# Side-chain changes in a nanobody against EF_3078

The target is the UPF0637 protein EF_3078 from Enterococcus faecalis.

Target sequence: MLMFTEKEFAAFEVAGLDERMAVIRAQIQPIFQELDTYFAEQLAPELGTELFVHIAQHRRRTVYPPENTWSALSPNKRGYKMQPHFQLGIWGDYVFMWLSFIDNPKNEKQIAQAFLENQQLFQALPEDTYVSLDHTVPQITPLPETDLEKALTRFRDVKKGEFEIGRIIPKDSDLWQNPEKARAYMLATYQQLLPLYQLAVAQ

Starting nanobody, numbered sequentially rather than by an antibody scheme: QLQLVESGGGLVQAGGSMRLSCAASGTTLDVLAGWHRQAPGKQRELVAKIIGNYIRYDDSVKGRFTISRDNTKNTVYLQMNSLKVEDTAVYYCAALDVKYDPRRYWGQGTQVTVSS

Folding the sequences together gives this model.
């Protein structure tokens, strides 16, 4: 089983756009493909739809190397960023598993309003759940410490407002010593997010 | 460990009504719960679900079936009115335990038979 190791986190120390992308493509993207194929198989029966794997290619970059990279699971073959979707991604210091809303997703006001009206769904999530409001920076906040009303209101009302929620595995986590436990933790995270995903796609 | 127990199935005449109940133990039904059904030789299909305060019905039962939840009894109900022969199936309660073991749990099923 392919899994992230110190080598994959070290990819973000490689200088130069072409050089970093070569390492990302050789070392990280195969891991995304293998893990996401597994997650798509496990999640599709619950969702009643096929999930497609998307891997970020960073094709618009011409100068600066990416500081993170990710993959996504979505029932959409194209335009996944404009829909609710799941992500598996990596920064230099942690891997993340998100339910993501990042590019003015379809019905984003209705989705945000549905989340505001169902905040008990967030209270059911594990205490080690995190929120990100900007996919371009590594800053995250623990869900128990997040002003959820404010975050969701911003997601609803602000152009380009984002909302991402899920769990992380830090680079120094003991989970990396057991790939099967790490994969189970990742899958459990997506399963925990299914009620929010299903509510979102119903809007 | 989450357990789901359905009750209330049986034989009913077409045009009649029936109420199914699903009692949960080991977790609550306040996150995601619902009813599915499986007719002989067919795949299991969604009938109705509750996600927090949001309710969705399959088009084939909309207006005839009502899902409800009583959190004080940790129970989800399916009120089935204006029953048709094609509603004949095994009905399954389903729930998702997001906190302890995040996978879908199923009850054992209860038979509903609608006679003409």

All structures and binding effects described here are computed, not measured.

Trial 1. The starting nanobody, our first reference, receives L32H/R104N. Its L32, in CDR1, rests on target P195, and its R104, in CDR3, forms a salt bridge with target E46. Given these changes, binding is expected to be greatly diminished. No reliable bound structure emerges, so neither change can be singled out.

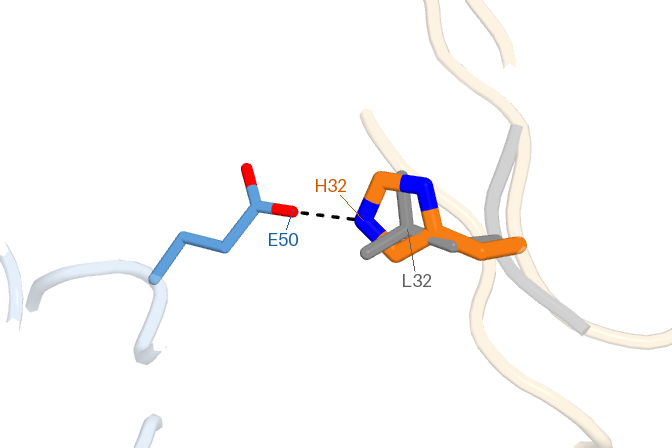
L32H near target E50, with the old binder laid onto the new pose; close-ups show old side chains gray, new ones orange and target residues blue. The close-ups each come from a single predicted structure, whose polar contacts are dashed; the text goes by what most predictions agree on, which may be fewer bonds.

Trial 2. L32V/Y54T shortens the leucine on target P195 and a CDR2 tyrosine lying against target L199 and A202. The pair seems to hurt predicted binding badly. The nanobody cannot be placed with confidence, leaving lost hydrophobic contact as only a possible cause.

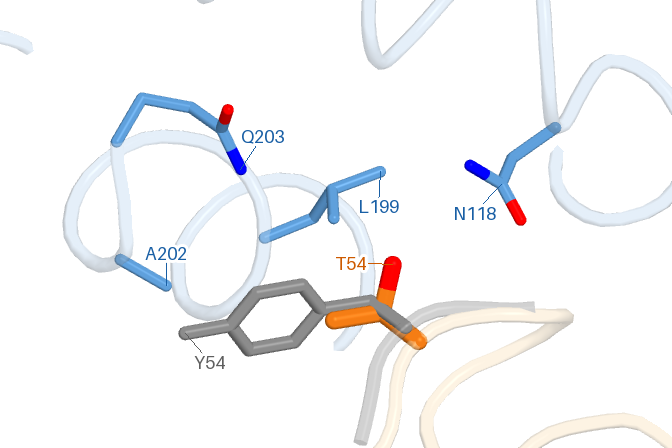
Y54T with target N118, L199, A202 and Q203.

Trial 3. I51L/V98H/P102Q alters two loops. In CDR2, I51 touches target P195, Q198 and L199. In CDR3, V98 touches target A124, Q192 and P195, while P102 meets target A188, Q191 and Q192. The variant's predicted affinity falls sharply. Its position on the target is too uncertain for contacts to explain why.

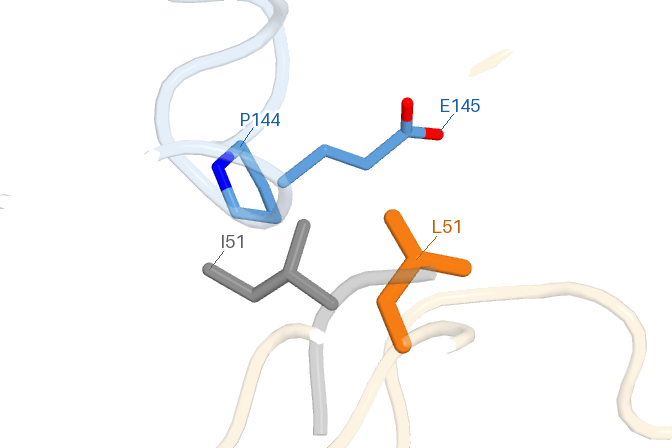
I51L with target P144 and E145, the old binder laid onto the new pose.

Trial 4. The binder is altered by L32M/L96F, replacing leucines in CDR1 and CDR3 that each touch only target P195. Its modelled grip tightens greatly, and this becomes the reference. Both new residues keep that contact, while M32 adds target Q198 and F96 adds target E46, Q191 and L194. The flexible methionine and broad aromatic ring probably fill the space around the proline more completely, outweighing a lost backbone hydrogen bond from binder V98 to target Q192.

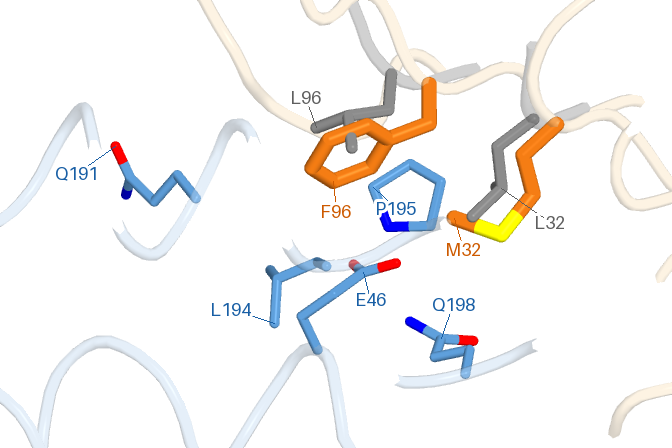
L32M/L96F with target E46, Q191, L194, P195 and Q198.

Trial 5. Y54I exchanges the ring on target L199 and A202 for a branched aliphatic side chain. The prediction classes it as strongly affinity-reducing. I54 reaches only target L199, and neighbouring binder N53 trades its hydrogen bond to the target's E117 backbone for one to N118. Binder V31 and V98 each lose a contact too, suggesting that the cost extends beyond the changed residue.

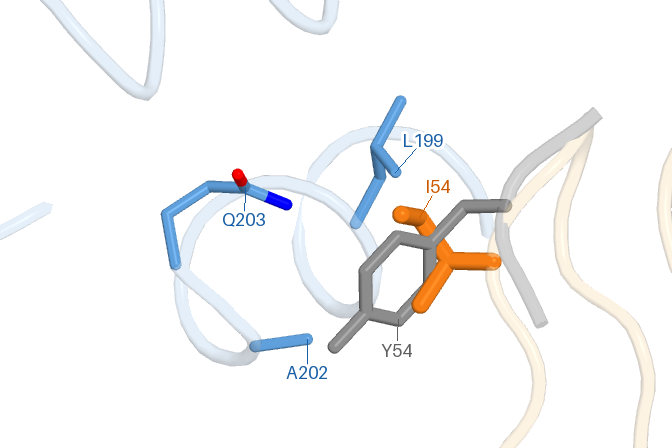
Y54I with target L199, A202 and Q203.

Trial 6. V98L adds a carbon to the side chain lying against target A124, Q192 and P195. This change weakens computed binding. Leucine keeps the first two contacts but leaves P195, so its shape may suit this arrangement of the loop less well.

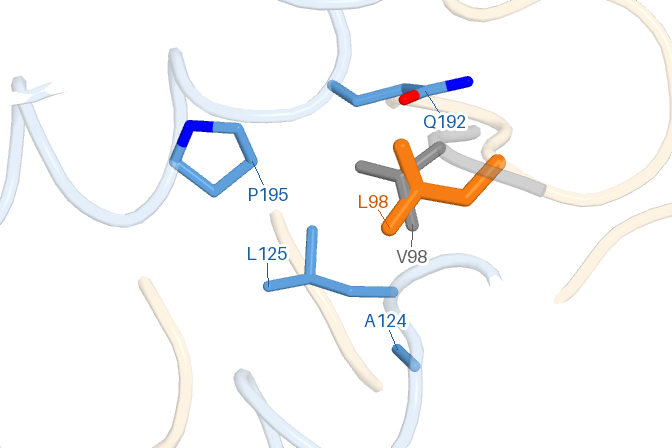
V98L with target A124, L125, Q192 and P195.

Trial 7. M32L/V98L repeats that substitution and also removes the methionine spanning target P195 and Q198. With both, the model expects much poorer binding. L32 only grazes target Q198, and L98 shifts to target Q191 and Q192. Binder K49 loses its hydrogen bond to target Q198, and binder I51 leaves target P195 and L199. Since the loss exceeds that from V98L alone, M32 probably helps seat the surrounding interface.

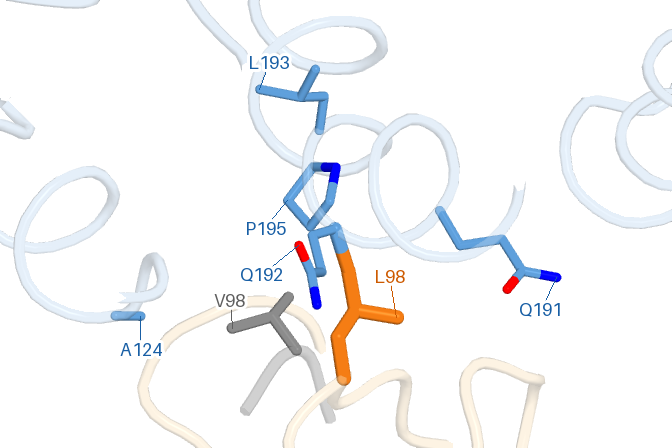
V98L with target A124, Q191, Q192, L193 and P195.

Trial 8. K49L replaces the CDR2 lysine that hydrogen-bonds to target Q198. In the prediction it seems binding-neutral, and it is not carried forward. L49 has no lasting target contact. The original bond may be worth little, as is common when water can satisfy the same polar groups.

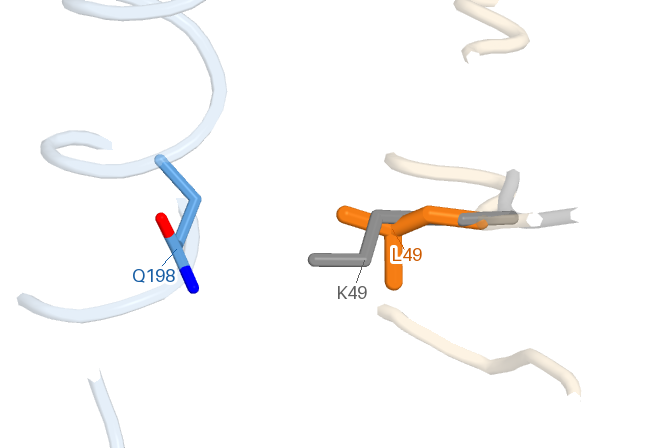
K49L with target Q198.

Trial 9. Y54V/F96L/R104T shrinks three side chains: the tyrosine on target L199 and A202, the phenylalanine on target E46, Q191, L194 and P195, and the arginine paired with target E46. This variant's computed affinity decreases steeply. V54 retains only target L199, L96 retains only target P195, and T104 hydrogen-bonds to target E46. Losing two aromatic surfaces is a plausible cause, though this trial cannot separate the three changes.

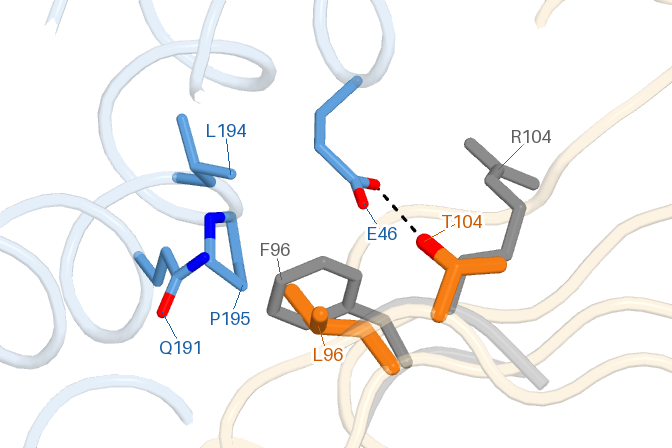
F96L/R104T with target E46, Q191, L194 and P195.

Trial 10. The binder is now altered by R104T alone, giving up the salt bridge to target E46. Its predicted grip tightens, making this the reference. T104 hydrogen-bonds to that glutamate through both side chain and backbone, which may cost less than immobilizing a long, flexible arginine. The loss in trial 9 therefore probably comes from Y54V, F96L or both.

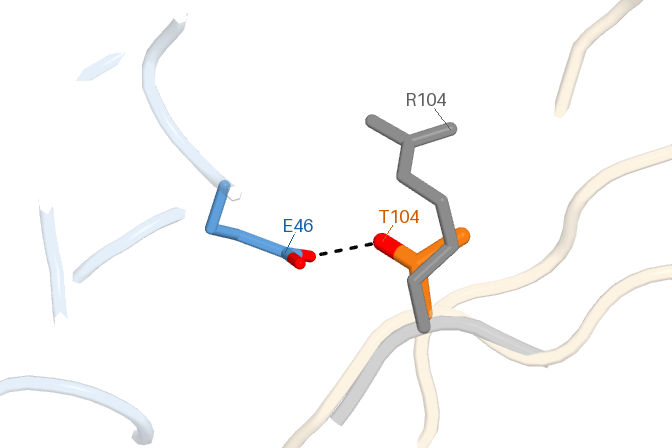
R104T with target E46.

Trial 11. Next comes Y54S/R56I/V98S. In the current reference, Y54 lies on target L199 and A202 and hydrogen-bonds to the latter's backbone. R56, also in CDR2, has no stable target partner, and V98 touches target L125 and Q192. The combination is predicted to be strongly affinity-enhancing and becomes the reference. S54 hydrogen-bonds to target N118, I56 covers target A202, and S98 merely brushes target A124. One reading is that isoleucine takes over part of the tyrosine's hydrophobic role while serine adds a polar contact, but no variant isolates any of the three.

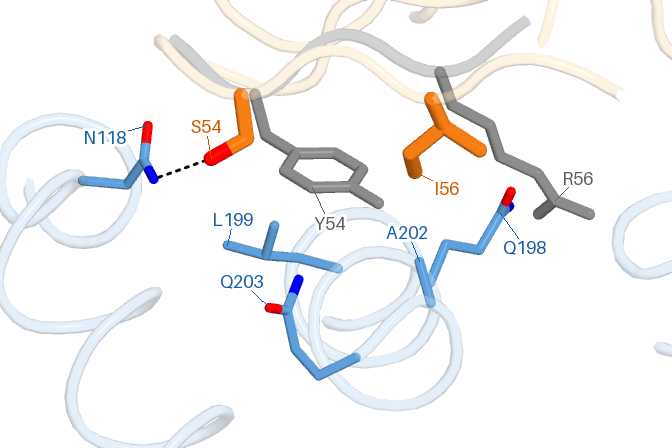
Y54S/R56I with target N118, Q198, L199, A202 and Q203.

Trial 12. S98L enlarges the serine that skims target A124. The change leaves modelled binding about as it is, so serine stays. L98 settles against target A124, L125 and Q192, yet this extra contact brings no clear benefit, for reasons the contacts do not reveal.

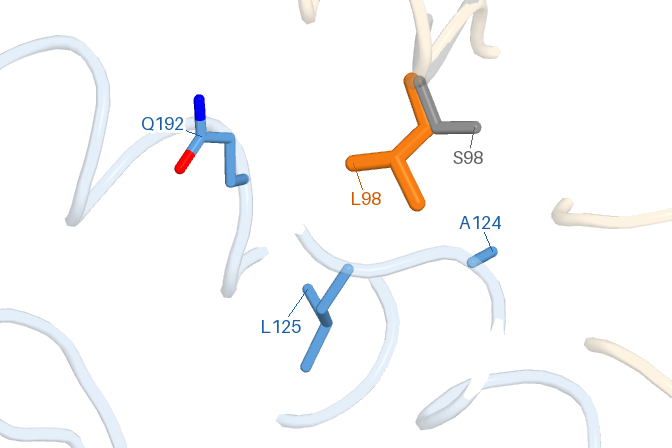
S98L with target A124, L125 and Q192.

Trial 13. T104K puts a positive charge in place of the threonine that hydrogen-bonds to target E46. Given this change, binding is expected to be far weaker. K104 keeps the bond made by its own backbone, but its side chain bonds to the glutamate's backbone and forms no salt bridge. Together with trial 10, this suggests that a short hydroxyl side chain fits here better than a long cationic one.

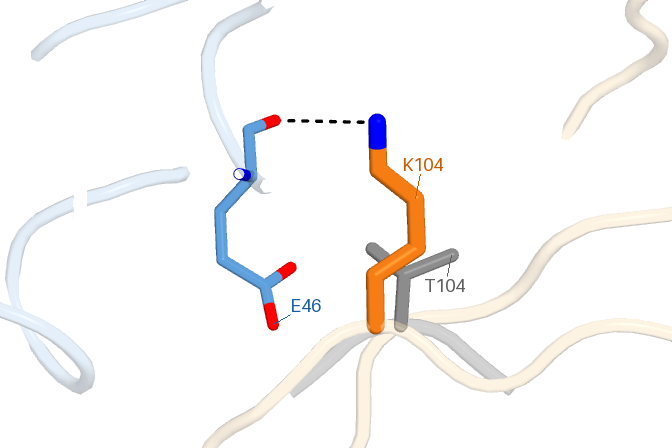
T104K with target E46.

Trial 14. I55P/S98L/P102G changes a CDR2 isoleucine without steady target contact, the serine near target A124, and the proline on target Q191 and Q192. Predicted binding seems essentially unaffected, and the reference stands. P55 remains unengaged, L98 touches target A124 and Q192, and G102 hardly reaches target Q191 and L194. Binder N53 and T104 each lose a hydrogen bond. The contacts do not explain why these losses are tolerated.

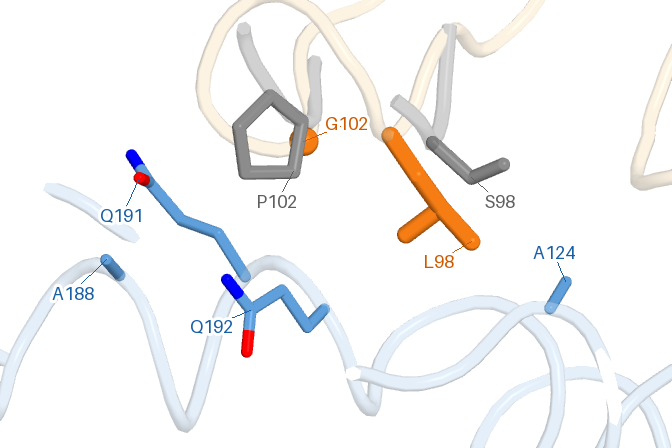
S98L/P102G with target A124, A188, Q191 and Q192.

Trial 15. K49Y/N53Q/S98V replaces the lysine bonded to target Q198, the asparagine bonded to target E117 and N118, and the serine beside target A124. The variant's modelled affinity drops a long way. Y49 and V98 make only glancing contact, and Q53 keeps just its backbone bond to target N118. Binder F96 also leaves target L194, and binder T104 loses its backbone bond to target E46. Extra bulk in CDR2 may shift the interface, but no single change can be blamed.

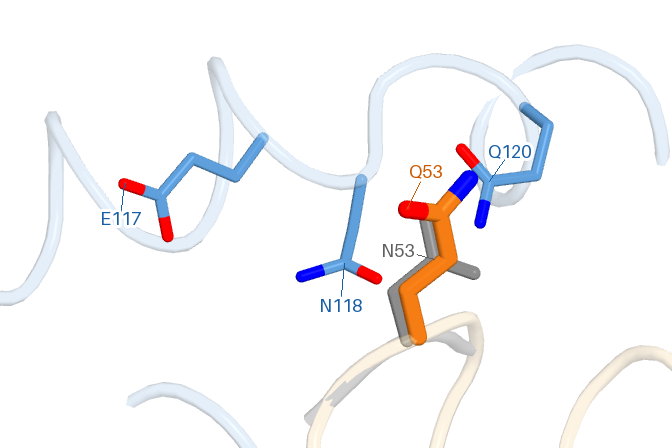
N53Q with target E117, N118 and Q120.

Trial 16. The binder is altered by I55P/Y100E/D101N, at one CDR2 and two CDR3 positions that lack persistent target contact. Its computed grip stays much as it was, and the changes are not kept. None of the new residues engages the target, and contacts gained and lost elsewhere may roughly cancel.

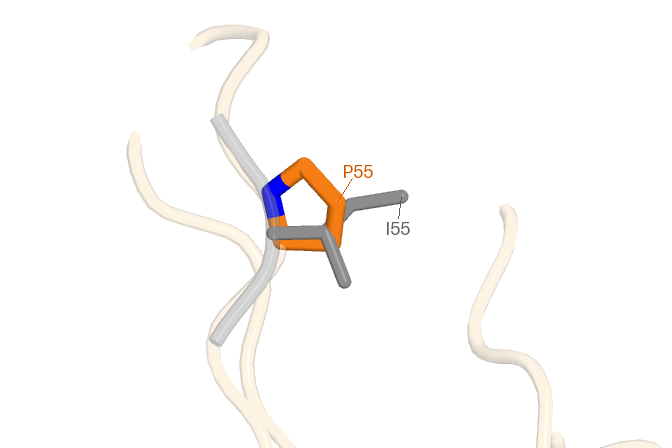
I55P, with no target residue close enough to draw.

The best design is the reference from trial 11. It carries L32M/Y54S/R56I/L96F/V98S/R104T and is predicted to bind far better than the start, with a confidently modelled interface.

Final sequence: QLQLVESGGGLVQAGGSMRLSCAASGTTLDVMAGWHRQAPGKQRELVAKIIGNSIIYDDSVKGRFTISRDNTKNTVYLQMNSLKVEDTAVYYCAAFDSKYDPRTYWGQGTQVTVSS

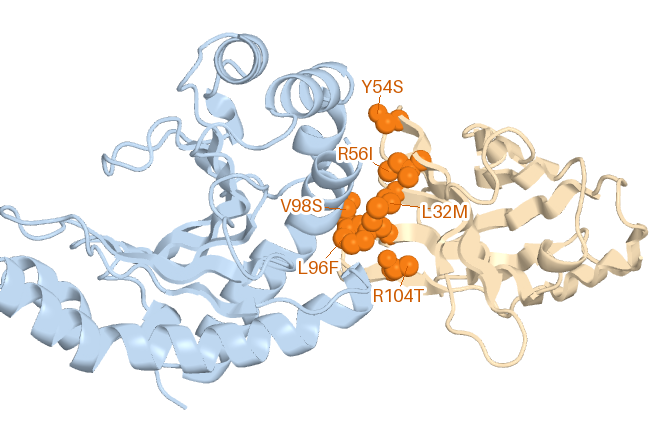
The whole final complex, with the target pale blue, the binder pale orange and side chains that differ from the start as orange spheres.

The predictions favor a binder that covers the target helix around P195 with well-fitted hydrophobic side chains. Methionine at binder position 32 and phenylalanine at 96 do this alongside V31 and I51, while I56 extends the coverage to target A202. Around that patch, they favor short, neutral hydrogen-bonding residues: binder N53 and S54 for target E117 and N118, and binder T104 for target E46. The support for S54 comes only in combination with I56 and S98.

The predictions disfavor long positive side chains at binder position 104, a return to leucine at 32, and β-branched replacements for Y54, at least while R56 remains. They tolerate leucine at 49, leucine in place of S98, and the combinations tried at 55 and 100–102, but offer no clear gain from any of them.